Engineer: A phenylalanine on a loop supplies an aromatic side chain to the site on our target, a bacterial universal stress protein.

The target: MFNKIMVATDLSERSMQALRFAVDLALKYDAEIMLLHVISDFMSKEEMVMLRVSVHNFEDIQKQLAISAKEIMETELQRIGASGIKHKLVLREGNPFKEIIHTSEELGADLLVITTNGRTGINEKLMGSTAEHIVRHCKVPMLIVRTDS

The starting minibinder, our first parent: EKYRKYVINGDVYLVVGGKRLKLPKGFEVLRIFPFYNEDEDDTLFIFILRSEDGALAVLAFLADKDGNVLRVWRSASFYPYFSDEEVLERLEQ

Folding the sequences together gives this model.
């Protein structure tokens, strides 16, 4: 029985397919959905200091990323008719693999839902390596969705 | 003033210091953050991008006054598409 179902997404259409499975389970178990996006780092703090990017400037960039991520997640929930389900939008910053594991444990998720899909037509697919790492290291029960169907 | 963005046939270009840099295909530009460094006379550009399949990505590069790209950074979601060398090559077109 599941009460808190976490869905981790990079906001792509393929990773969002997993959300539909989580919504179906949440309806059946009367569970809360936690939709998680990790805003990944692109530049180290040391590099920002060397390039004289202020903390304020960096915070503005992260804020815009967070606004964009929330809008995408809300739009997707509306598109699949799930806006009325108990849900929480969760944003974290850092390494996606590490933050997904940490946040799932921190927030007490009893199911973590992720995809292993690669992007068809793009031969360099790295979502699978993140998913593989999560599978090996995360202690939360998982549903792994294959999305090429 | 320090750069100009334009779109030709769905491709996004940036003009810096008289050089035309083509952004990687398959991304929509959501926001550009230019940071000019007066001491070095170079500019750090940070782009918030959205891929065709909806993912958010970040691309950053440091360009000198002549439009030469000195260094590139990118988020993990951008990483699956191109190596640093491929990004540099495409930006210098």
């Amino acid at each position: 029985m599941f009460n808190k179902i976490m869905v981790a997404t990079d906001l792509s259409e393929r990773s969002m397919q997993a959300l539909r499975f989580a919504v179906d389970l949440a309806l059946k178990y009367d569970a809360e959905i936690m939709l998680l996006h990790v805003i990944s780092d692109f530049m180290s703090k040391e590099e920002m200091v060397m390039l004289r990017v202020s903390v304020h400037n960096f915070e503005d960039i992260q804020k815009q990323l967070a606004i964009s991520a929330k809008e995408i997640m809300e739009t997707e929930l509306q598109r699949i008719g799930a806006s009325g389900i108990k849900h929480k939008l969760v944003l974290r910053e850092g390494n996606p693999f590490k933050e997904i594991i940490h946040t799932s444990e921190e927030l007490g998720a009893d199911l973590l839902v992720i995809t292993t899909n690669g992007r068809t037509g793009i031969n360099e697919k790295l979502m699978g390596s993140t998913a593989e790492h999560i599978v090996r290291h995360c202690k939360v029960p998982m549903l792994i969705v294959r999305t090429d169907s | 003033e320090k750069y100009r963005k334009y779109v030709i046939n769905g491709d996004v270009y940036l003009v810096v210091g008289g050089k035309r840099l083509k952004l990687p295909k398959g991304f929509e530009v959501l926001r550009i953050f230019p940071f000019y460094n007066e001491d070095e006379d170079d500019t750090l550009f940070i782009f918030i991008l959205r891929s065709e399949d909806g993912a958010l990505a970040v691309l950053a590069f440091l360009a000198d006054k002549d439009g030469n790209v000195l260094r590139v950074w990118r988020s993990a979601s951008f990483y699956p598409y191109f190596s640093d060398e491929e990004v540099l090559e495409r930006l210098e077109q």

Analyst: Its strands lie against the target's helices and loops. Every structure and outcome here is computed, with no experimental confirmation. Mutations are always in the binder, and the residues they touch are the target's.

Engineer: The first step is R50I with S75T. R50 rests on I72, while S75 grazes S40, D41 and F42. Better or worse?

Analyst: Worse; predicted binding drops. T75 settles against F42, but I50 hardly reaches I72, and the binder shifts. The shorter residue at 50 may be responsible.

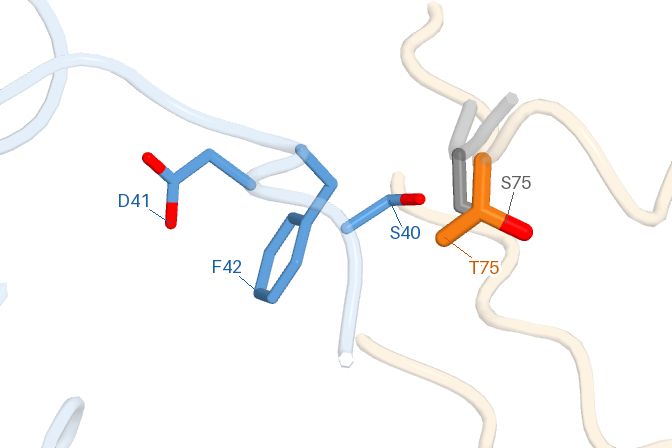
S75T beside target S40, D41 and F42, with the old side chain gray, the new one orange and target residues blue. Each close-up shows one of several predicted models, with close polar atoms joined by dashes; the text counts only contacts that most of the models share.

Engineer: V58L with F82A. V58 touches F42 and L65; F82 has no steady partner. Gain, loss or wash?

Analyst: A predicted wash, so the parent stays. L58 keeps L65 and trades F42 for the target's D41, F58 and I61. That patch seems to accept either aliphatic residue.

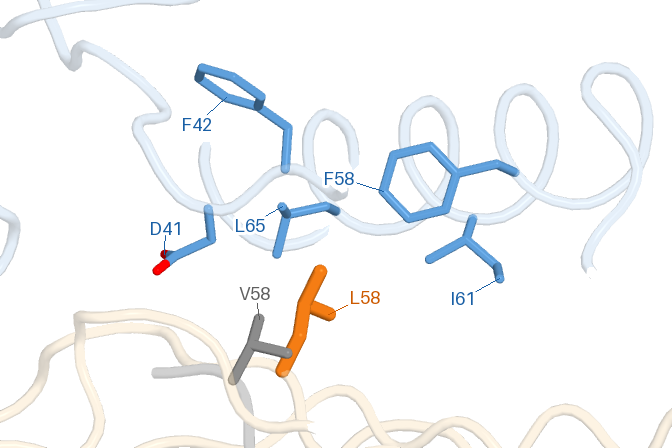
V58L with target D41, F42, F58, I61 and L65.

Engineer: I46V with A55P. I46 lies against F42 and I61, and A55 against S12. Would the binder lose grip?

Analyst: No, its modelled grip tightens, making this the parent. V46 keeps only I61, while P55 touches S12 and R119. Binder R50 gains a hydrogen bond to L11's backbone, and binder D42 meets R52. Proline may stiffen its strand in a useful shape, though either mutation could be responsible.

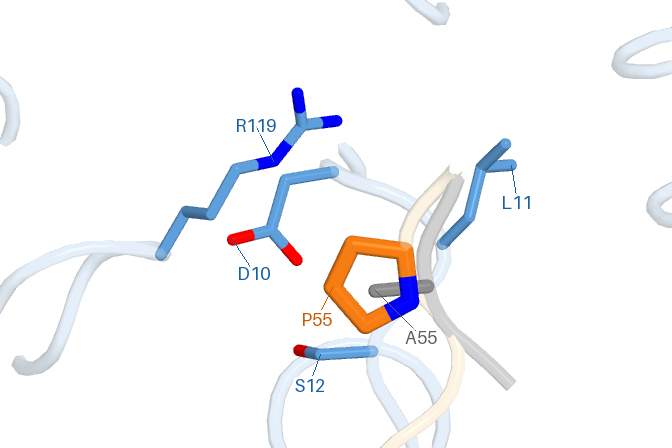
A55P with target D10, L11, S12 and R119.

Engineer: L62E with W73F. L62 touches L51 and R52. W73 covers F42, M43, E47 and L51, hydrogen-bonding to E47. Does this bind more tightly?

Analyst: No, far less tightly in the prediction. E62 only brushes L51, F73 keeps E47 and L51 without the hydrogen bond, and the binder moves. A carboxylate probably suits greasy L51 poorly, and phenylalanine offers E47 no polar partner.

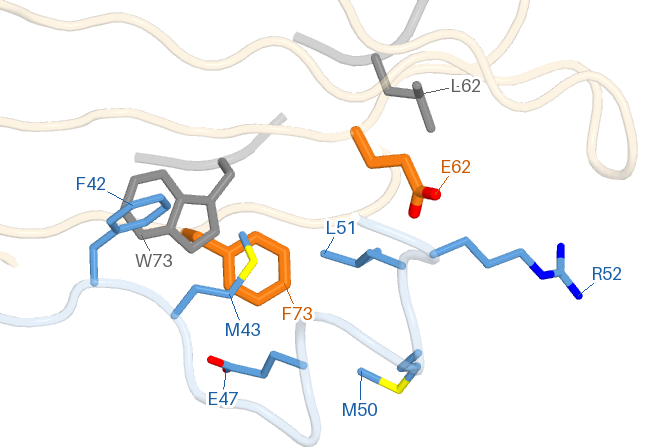
W73F and L62E with target F42, M43, E47, M50, L51 and R52.

Engineer: R31N with R50K. R31 hydrogen-bonds to Q64 and pairs with E71; R50 bonds to L11's backbone and touches I72. Is this worse than the parent?

Analyst: Yes, it is predicted to be much worse. N31 scarcely meets Q64, and K50 keeps only I72. Binder E40 and D42 also lose R52. Arginine's reach and hydrogen bonding may matter at either position.

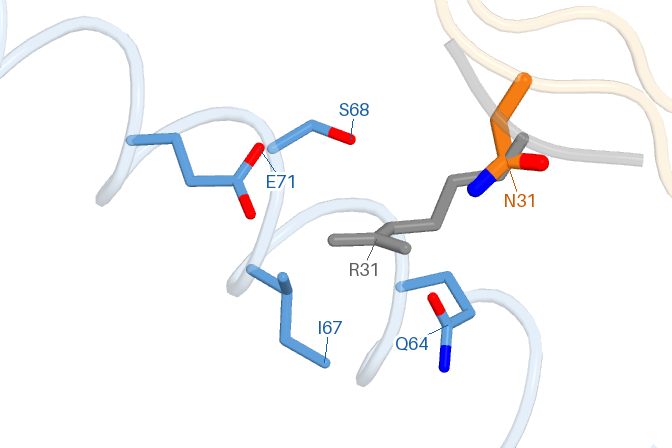
R31N with target Q64, I67, S68 and E71.

Engineer: L44S with P80E. L44 leans on L51, and P80 has no stable contact. How would you describe the impact?

Analyst: Positive, by the prediction, and both carry forward. S44 hydrogen-bonds to L51's backbone, and E80 forms a salt bridge with R119. Binder N37 and E40 engage R52, although R31 loses E71 and R50 loses L11. The new polar pairings plausibly outweigh those losses.

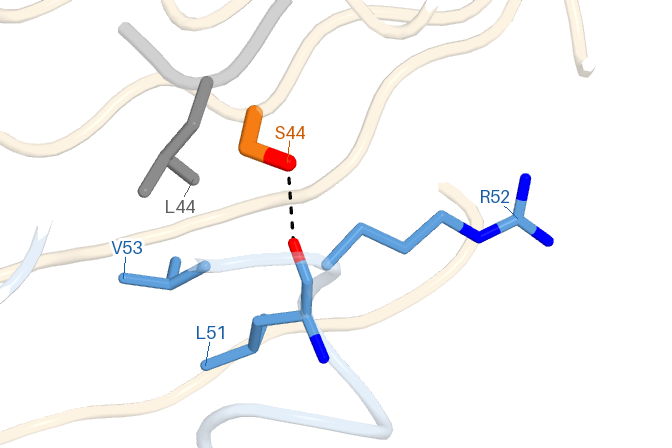
L44S with target L51, R52 and V53.

Engineer: F33Y with E40D. F33 sits on D60, I61 and Q64, and E40 forms a salt bridge with R52. Should I expect better or worse binding?

Analyst: Expect worse, so the parent stands. Y33 loses D60, while D40 keeps the salt bridge. Such small contact changes don't clearly explain the drop.

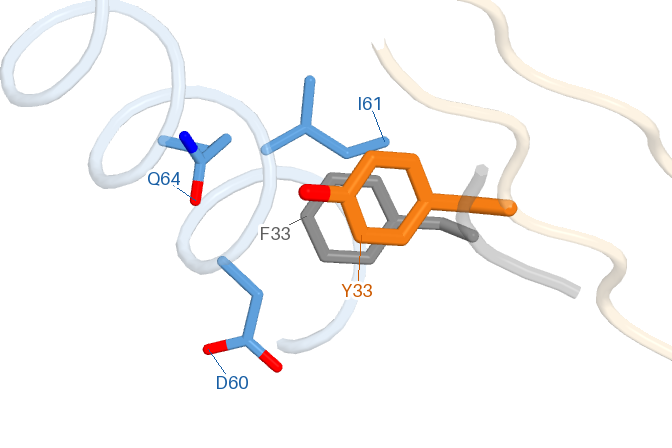
F33Y with target D60, I61 and Q64.

Engineer: R50N with P55M. R50 touches I72, and P55 touches S12 and R119. Gain, loss or wash?

Analyst: A computed loss. M55 keeps both partners, but N50 barely reaches I72. Shortening residue 50 or giving up proline's rigidity could account for it.

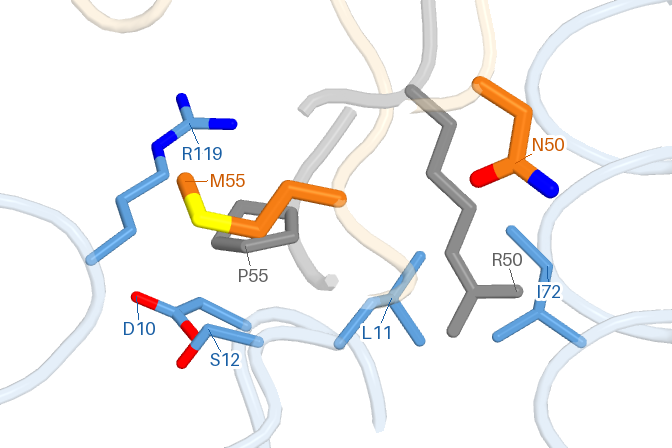
P55M and R50N with target D10, L11, S12, I72 and R119.

Engineer: D42W with V46Y. Binder D42 forms a salt bridge with R52, and V46 touches I61. Would the grip loosen?

Analyst: Yes, the modelled grip loosens greatly. W42 touches R52 without pairing charges, and binder N37 and E40 lose that arginine. Y46 adds M43 and V53, but the extra bulk may disturb the fit around R52.

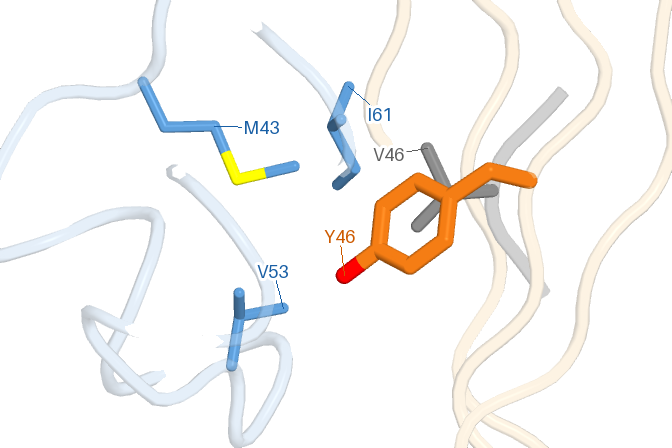
V46Y with target M43, V53 and I61.

Engineer: A57H with W73K. A57 has no steady partner; W73 spans F42, M43, E47 and L51, with its hydrogen bond to E47. Is binding tighter?

Analyst: Yes, predicted binding is tighter, and this becomes the parent. K73 gives up F42 and M43 but keeps L51 and forms a salt bridge with E47. Binder L62 and R71 gain contact with L51. Lysine plausibly suits an acid beside a leucine, though H57, still without a steady partner, could help indirectly.

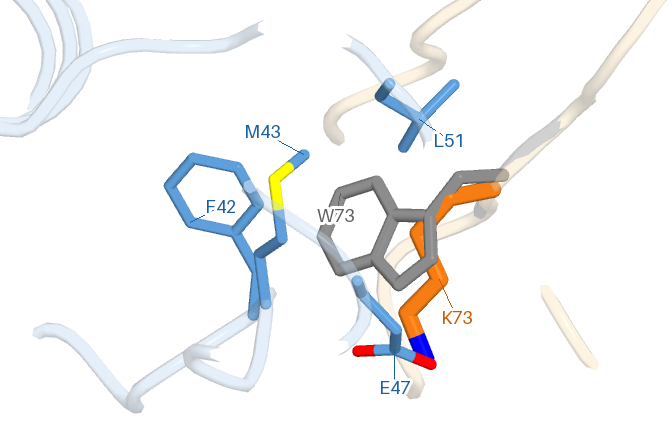
W73K with target F42, M43, E47 and L51.

Engineer: L62R with K73F. L62 rests on L51 and R52; K73 touches L51 and pairs with E47. Is this worse?

Analyst: Yes, the prediction is worse. R62 hydrogen-bonds to M50's backbone but brings positive charge close to R52, which binder D42 loses. F73 reaches F42 and M43 yet cannot pair with E47's charge. Both electrostatic changes probably cost something.

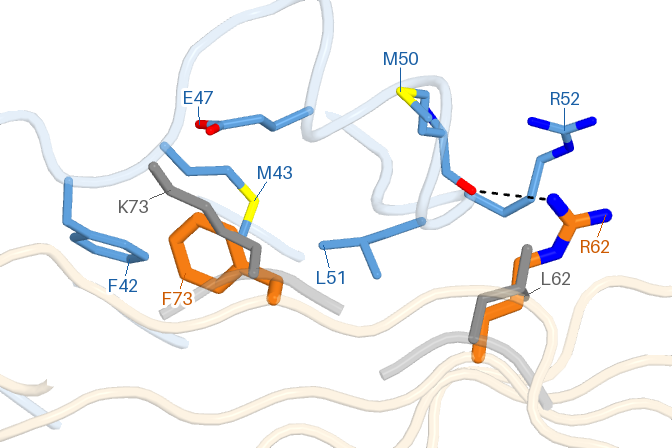
K73F and L62R with target F42, M43, E47, M50, L51 and R52.

Engineer: D53K with P55S. D53 makes a backbone-to-backbone hydrogen bond with E13, and P55 sits on S12. What is the impact?

Analyst: Strongly negative, as modelled. K53 keeps the backbone bond, while S55 only skims D10, L11 and S12. Losing proline's snug fit may matter, but the charge reversal could too.

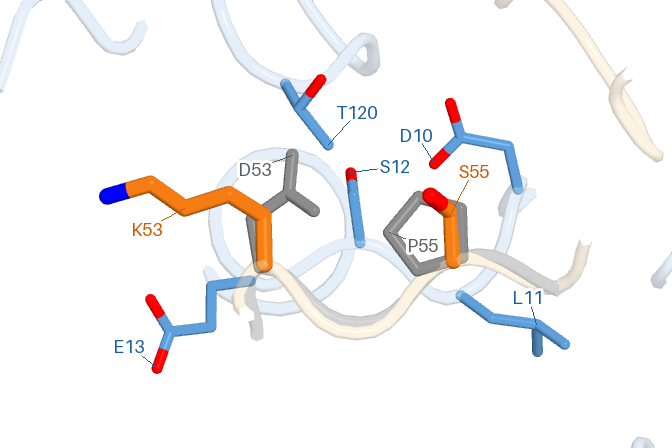
D53K and P55S with target D10, L11, S12, E13 and T120.

Engineer: F35L with K73R. F35 lies on N57 and I61, and K73 on E47 and L51. Better or worse?

Analyst: Much worse; predicted binding falls sharply. L35 adds V53. R73 keeps the E47 salt bridge, adds F42 and M43, and hydrogen-bonds to F42's backbone. These richer contacts leave the decline unexplained.

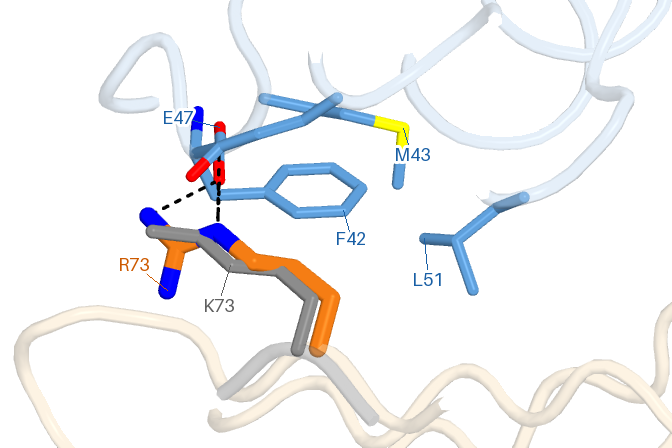
K73R with target F42, M43, E47 and L51.

Engineer: P55A with L70E. P55 touches S12, and L70 has no lasting contact. Gain, loss or wash?

Analyst: A large predicted loss. A55 only grazes S12 and its surroundings, and E70 finds no steady partner. Binder L62 and R71 lose L51. Proline again looks useful, although E70 might unsettle its own strand.

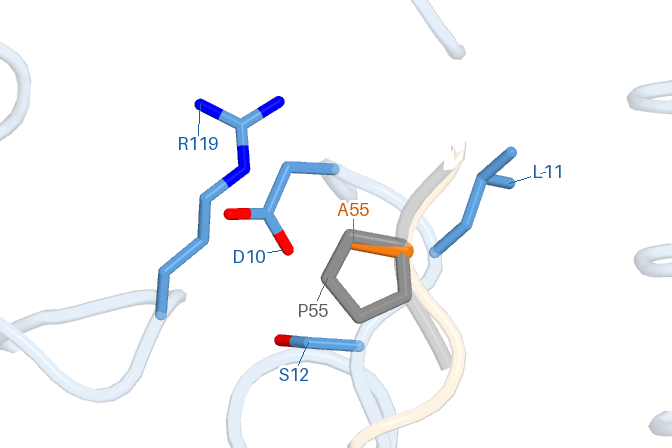
P55A with target D10, L11, S12 and R119.

Engineer: E40K with F61Y. E40 pairs with R52, and F61 brushes L51. Would it lose grip?

Analyst: Yes, the computed grip weakens. K40 touches R52 without a salt bridge, Y61 has no steady contact, and the binder shifts. Placing lysine beside arginine is a plausible cause.

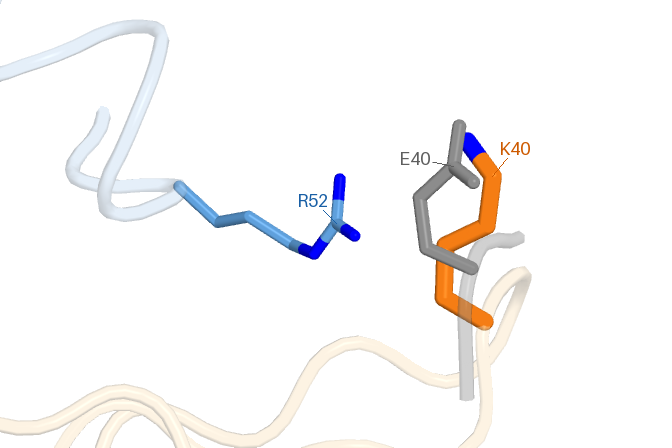
E40K with target R52.

Engineer: Which design comes out best?

Analyst: The one carrying I46V, A55P, L44S, P80E, A57H and W73K. It is predicted to bind far better than the start, with a confidently modelled interface.

Its sequence: EKYRKYVINGDVYLVVGGKRLKLPKGFEVLRIFPFYNEDEDDTSFVFILRSEDGPLHVLAFLADKDGNVLRVKRSASFYEYFSDEEVLERLEQ

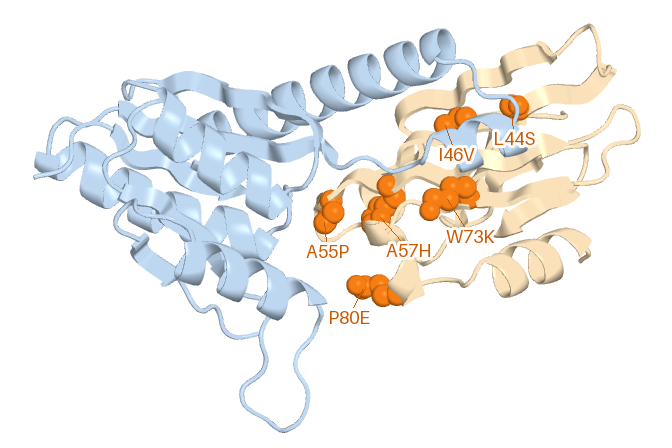
The final complex, with the target pale blue, the binder pale orange and side chains that differ from the start as orange spheres.

Engineer: So what does this target want?

Analyst: The predictions favor a hydrophobic center. Binder F33, F35 and V46 cover target I61, while I48, L56 and V58 gather around L65, with V58 also on F42. Around that, they favor matched polar partners: acids at binder 40 and 42 for R52, lysine at 73 for E47, and serine at 44 for L51's backbone. Leucine at 62 suits L51, proline at 55 suits S12, and arginines at 31 and 50 reach Q64 and I72. E80's bridge to R119 is not a steady feature of the final model.

They disfavor positive charge near R52, either charge at 62, shorter residues at 31 and 50, bulky aromatics at 42 and 46, and replacing P55. Mutations always came in pairs, so each preference is an inference, and extra contacts alone don't ensure better predicted binding.